The target is a thioesterase family protein from an unclassified Streptomyces.

Target sequence: MTRLPLFHSTVRPEWIDYNGHMSEAFYVLVFGHATDALMIEAGLDSGYRESTGCSLYTVESHIRFLQDVPDAAHLTIRTRVLGAAARKARFVHEMYVVSEPESEPTPDAAPVATTELLTVHVNQQAGRAAEFPATVRHRFTELTEPAPDWAGRSIADVP

Starting binder sequence: GEITIYYVPLPVKKGETRRLVPVPEPNLNLTDEEVLAIADELLRLWAEHEPDVEELSEEELEAREKEIEEEGKAIIRRHYREKAER

Structure prediction before any mutation:
Amino acid sequence: MTRLPLFHSTVRPEWIDYNGHMSEAFYVLVFGHATDALMIEAGLDSGYRESTGCSLYTVESHIRFLQDVPDAAHLTIRTRVLGAAARKARFVHEMYVVSEPESEPTPDAAPVATTELLTVHVNQQAGRAAEFPATVRHRFTELTEPAPDWAGRSIADVP
Amino acid sequence: GEITIYYVPLPVKKGETRRLVPVPEPNLNLTDEEVLAIADELLRLWAEHEPDVEELSEEELEAREKEIEEEGKAIIRRHYREKAER
């Protein structure tokens, strides 16, 4: 199966709050960096924005904080494309603490945090949603994976 | 714990990296359609401010960014208030 490259980060002391763990703001920061890496991999980088005037806009993310993260922890983030429509795409990230920098989580590892993203392709000058070019949409189709069991719970929960 | 974050786009000068202001809110399980309605308004807010950004000084741009952030928060909170009342 095709999947996106892993994103790696190491927790810095500035990210640690008074209780000795990474504060929630820095989970959000790390997920944002993983989203930037996803965009680059999909061809939605600065050159794409300069040439087309279009970009991918994260509209909403839903974040679950599952375990505390200590100082100096090595983080590996797995990103999956859940699907794309004409003007929107859905992604998830899973954050793992790993024992060695830039290593993969073990198959039975549990994430310390997760996020689901809803994104919209926009024409920046028009300030409106725009259809993905066929090349980008095909790339997302190639990258699409089955949703993990936890996905859709926060967005799809309807009374 | 869980949170939902909405993102308010900021205008940027040509060649600069896109910037988003995260706005955390409680999870009210809005549908994709409800979320996209919020996004549509935030995009319109962004488009209203984009045309003159190249003419702004650093101080003027910072002031504009704060205005957009506050207006964006107001948009999100209005939708949230309306959802909670249903």

All structures and binding effects described here are computed predictions, not measurements.

Problem: What does Y7Q+D32K do to the starting binder?

Solution: It is predicted to bind far worse, with no reliable placement on the target. In the parent, binder Tyr7 lies along the target strand from Tyr57 to Ser61, and binder Asp32 forms salt bridges with target Lys88 and Arg90. Losing the ring and putting a positive charge beside positive partners could each be responsible.

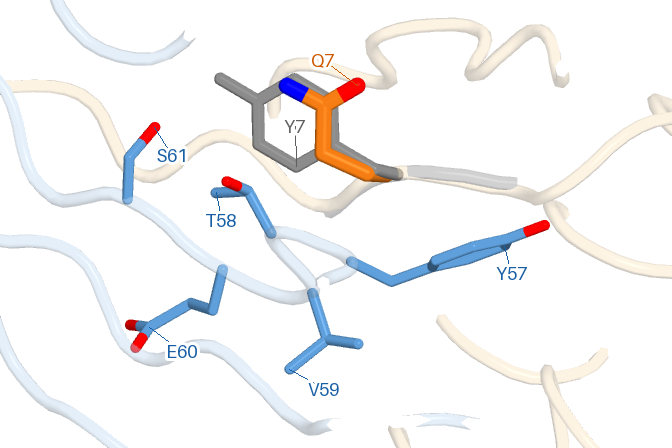
Y7Q beside target Tyr57 to Ser61, with the old side chain gray, the new one orange and target residues blue. These views use one predicted model apiece and draw its polar contacts as dashes; a bond that most other predictions lack is treated as absent in the text.

Problem: How does I3F+L43Y compare with the starting binder?

Solution: The modelled interface deteriorates. Binder Phe3 keeps the isoleucine's contacts with target Ile63 and Phe65. On the binder's first helix, Tyr43 still meets target Tyr57 and Val122 but trades Gly127 for Val59. Polar contacts even appear elsewhere, so the contacts do not explain the decline.

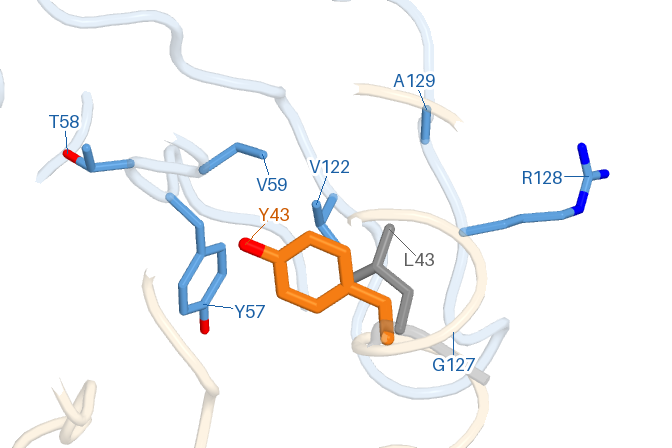
L43Y near target Tyr57, Val59, Val122 and Gly127.

Problem: What follows from N27Q, in a binder loop?

Solution: The mutation is predicted to be harmless. Asn27 only grazes target His62, while the longer glutamine rests against it, with no evident benefit. The parent stays.

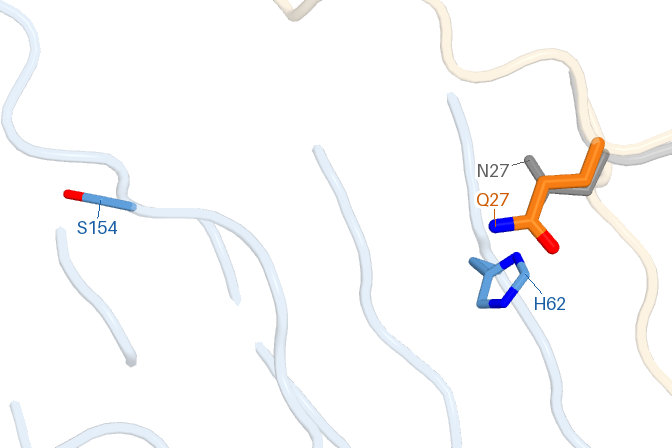
N27Q near target His62 and Ser154.

Problem: What is the effect of I5L, in the binder's first strand?

Solution: The variant is predicted to bind better and becomes the parent. Leu5 keeps the backbone hydrogen bond to target Ser61 and the contact with Val28, but loses that with Ile63. Leucine branches farther from the backbone and may fit this hydrophobic spot more comfortably, though no new contact accounts for the gain.

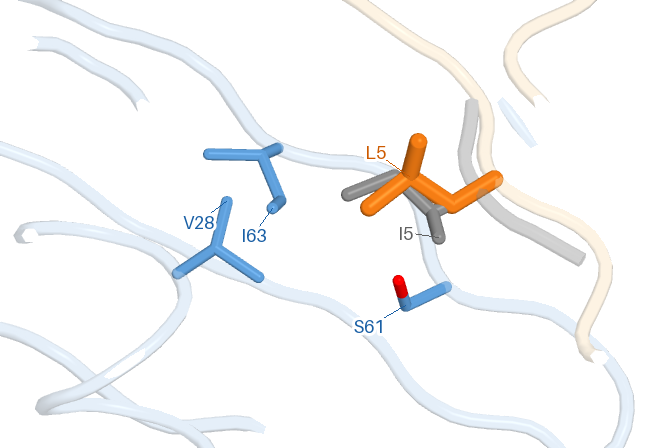
I5L among target Val28, Ser61 and Ile63.

Problem: How does the Leu5 parent respond to V35Y?

Solution: The mutation is predicted to be severely damaging, and the binder's position becomes uncertain. Binder Val35 sits where the first helix meets target Glu60 and Leu118. A tyrosine ring probably needs more room than this site offers.

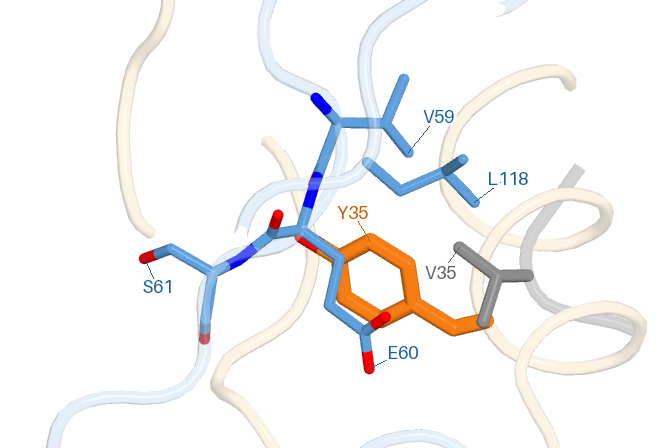
V35Y, overlaid on the parent's pose, near target Val59, Glu60, Ser61 and Leu118.

Problem: What happens when E2Q removes a charge from the binder's first strand?

Solution: The modelled interface is essentially unchanged, and the parent stays. Glutamine lies against target Arg64 just as glutamate does, suggesting that the negative charge contributes little.

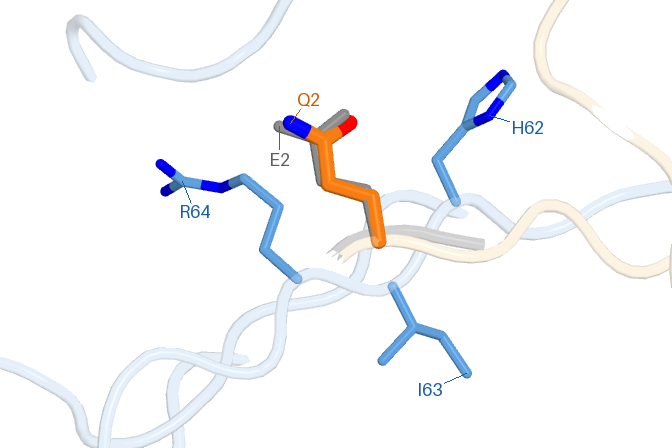
E2Q beside target His62, Ile63 and Arg64.

Problem: What comes of adding arginines with E25R+A47R?

Solution: The modelled interface improves, and both mutations are carried forward. Binder position 25 has no lasting target contact before or after. Ala47 only brushes the target, whereas Arg47 hydrogen-bonds to the backbone of target Gly127 and lies against Gly127 and Arg128, despite the latter's like charge. Contacts with target Tyr57 also rearrange. Arg47's reach is a plausible cause, but neither mutation is tested alone.

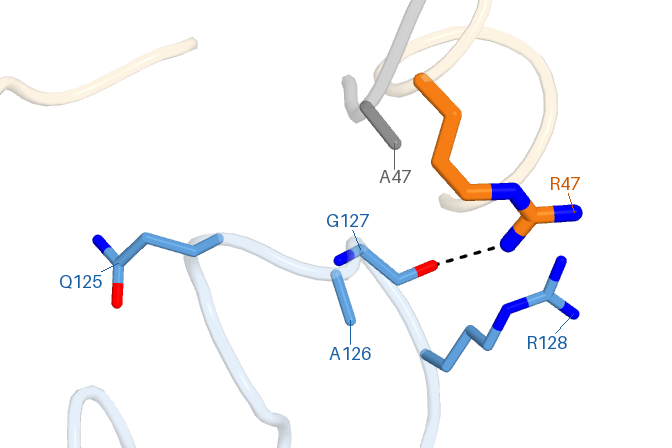
A47R beside target Gln125 to Arg128.

Problem: How does this parent fare with E2D+L30V?

Solution: These mutations are predicted to impair binding greatly. Binder Asp2 keeps contact with target Arg64 and adds a hydrogen bond to His62. However, the backbone hydrogen bond from binder position 30 to target Arg153 disappears, as do hydrogen bonds from binder Thr4 to target His62 and binder Tyr6 to target Glu60. Either mutation might disturb the strand's alignment.

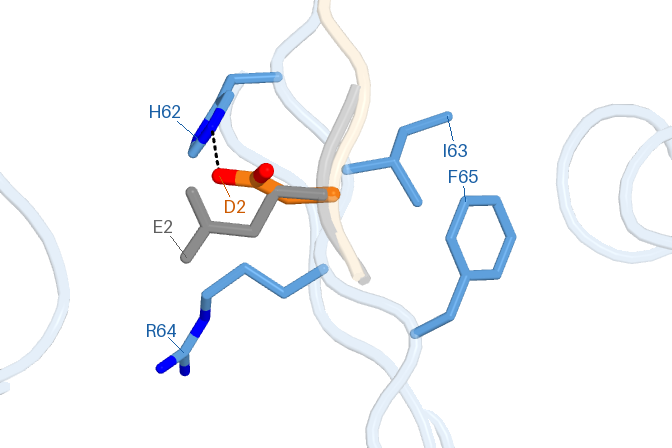
E2D beside target His62 to Phe65.

Problem: And if the combination is E2D+D32Q?

Solution: The variant is predicted to bind much worse, and no dependable complex emerges. In the parent, binder Asp32 forms salt bridges with target Lys88, Arg90 and Arg153, which neutral glutamine cannot do. The previous Asp2 variant still has a defined pose, so suspicion falls on losing Asp32, although E2D may contribute.

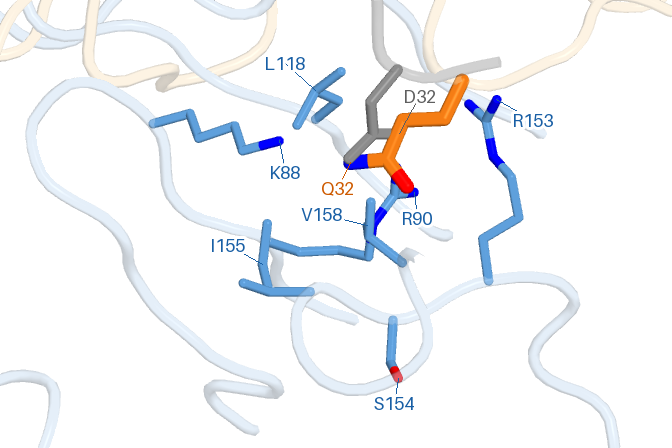
D32Q, overlaid on the parent's pose, near target Lys88, Arg90, Leu118 and Arg153.

Problem: What does R18P+A39Y do in a binder loop and the first helix?

Solution: The pair is predicted to be advantageous and joins the parent. Binder Arg18 has a salt bridge to target Asp36, a hydrogen bond to the Leu56 backbone and contacts with Met39 and Tyr57; Pro18 simply nestles against Ser55 and Tyr57. Binder Ala39 touches only target Val59, while Tyr39 also reaches Val120. Fuller hydrophobic coverage, a stiffer loop or both may outweigh the lost polar contacts.

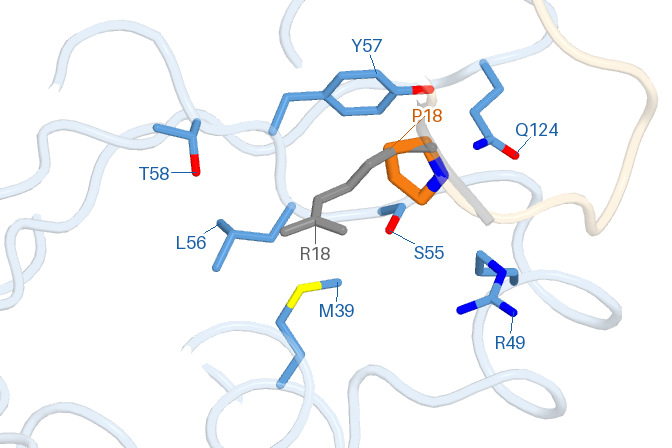
R18P near target Met39, Arg49 and Ser55 to Thr58.

Problem: What is the result of E2Y+Y39H on this parent?

Solution: The modelled interface deteriorates sharply, leaving no trustworthy pose. Histidine is smaller and more polar than binder Tyr39 and may cover target Val59 and Val120 poorly. Yet alanine serves here in earlier parents, so the bulky binder Tyr2, replacing a glutamate beside target Arg64, could also be to blame.

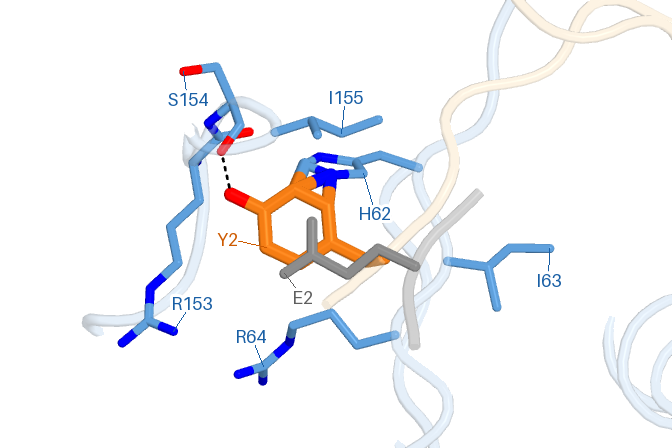
E2Y near target His62 to Arg64 and Arg153 to Ile155.

Problem: What happens with Y7A+Y39A?

Solution: The variant is predicted to bind far worse and cannot be placed with confidence. Binder Tyr7 covers target Thr58 to Ser61 and hydrogen-bonds to Ser61, while binder Tyr39 covers target Val59 and Val120. Alanine reaches much less of this surface. Since earlier parents manage with Ala39, losing Tyr7 is probably the greater cost.

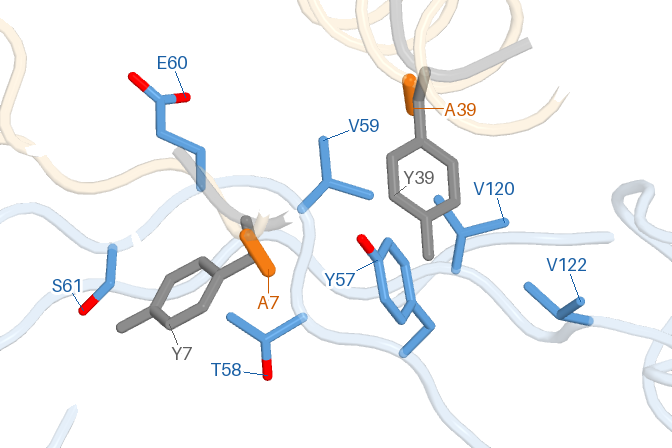
Y7A and Y39A near target Tyr57 to Ser61, Val120 and Val122.

Problem: How does G1D+E54F affect the complex?

Solution: It is predicted to be very harmful, with no clear binding pose. Binder Gly1 forms a backbone hydrogen bond with target Phe65, and binder Glu54 only skims target Gln125. Aspartate might disturb the strand's tip, or phenylalanine the loop, but these sparse contacts do not settle the cause.

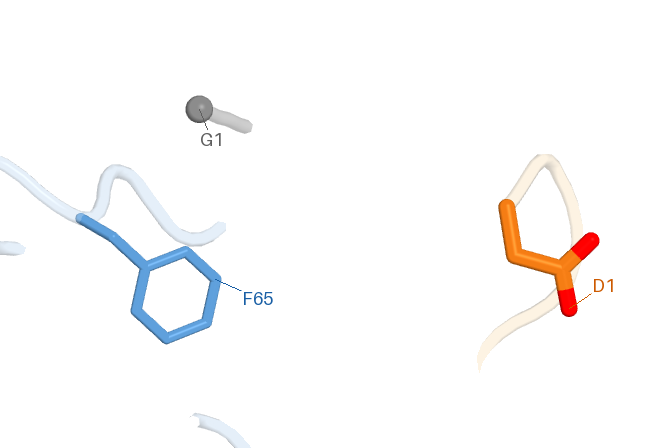
G1D, overlaid on the parent's pose, beside target Phe65.

Problem: What does V35H do on its own?

Solution: It is predicted to impair binding. Binder His35 still touches target Glu60 and Leu118, and binder Arg25 gains a salt bridge to Glu60. However, binder Leu36 leaves target Leu118, and hydrogen bonds from binder Tyr6 to target Glu60 and binder Glu16 to target Arg49 vanish. As with tyrosine, a ring seems to crowd this site, though less severely.

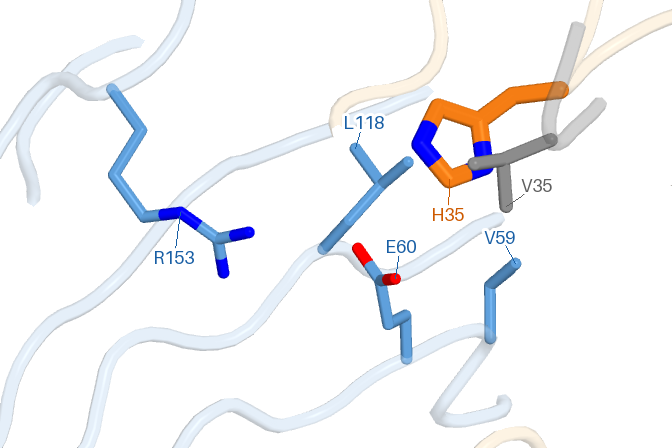
V35H near target Val59, Glu60, Leu118 and Arg153.

Problem: How does I3L+K14L compare with the parent?

Solution: The modelled interface deteriorates greatly. Binder Leu3 keeps its backbone hydrogen bond to target Ile63 but loses the isoleucine's side-chain contacts with Ile63 and Phe65. Binder Leu14 meets target Gly53 and Gln124, whereas the lysine meets Gln125. Despite gains along the helix, binder Thr4, Val12 and Glu16 lose contacts. Both the strand and the loop may be unsettled.

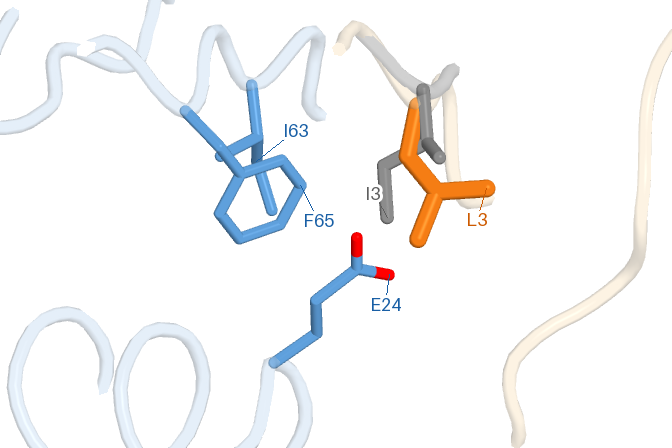
I3L near target Glu24, Ile63 and Phe65.

The best design carries I5L+R18P+E25R+A39Y+A47R and is predicted to bind far better than the starting binder, with a confidently modelled interface.

Final binder sequence: GEITLYYVPLPVKKGETPRLVPVPRPNLNLTDEEVLAIYDELLRLWREHEPDVEELSEEELEAREKEIEEEGKAIIRRHYREKAER

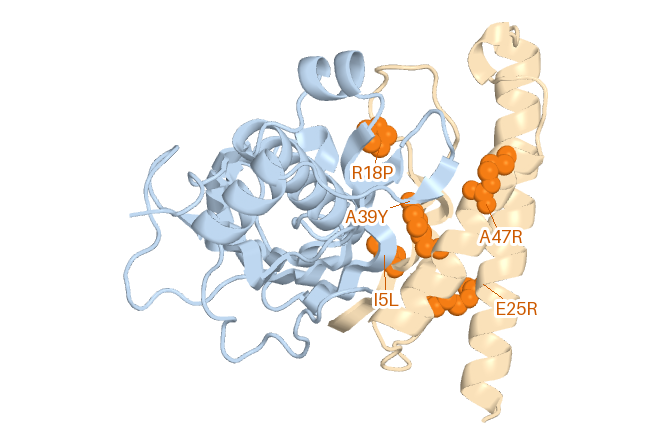
The final complex, with the target pale blue, the binder pale orange and side chains that differ from the start as orange spheres.

The predictions favor a binder whose first strand pairs with the target backbone at Val59, Ser61, Ile63 and Phe65. Along it, they favor Ile3 against target Ile63 and Phe65, Leu5 against Val28, and the ring of Tyr7 over Thr58 to Ser61. Binder position 2 accepts glutamate or glutamine.

On the binder's helix, they favor negative Asp32 facing target Lys88 and Arg90, compact Val35 by Glu60 and Leu118, Tyr39 over Val59 and Val120, and Arg47 reaching the Gly127 backbone. In the binder's loop, Pro18 suits target Ser55 and Tyr57. Of these preferences, only those at positions 5 and 35 and the tolerance at position 2 rest on single mutations.

The predictions argue most directly against tyrosine or histidine at binder position 35. With less certainty, they also discourage removing Asp32's charge, shrinking Tyr7, replacing Ile3 or disrupting the hydrogen bonds along the paired strands.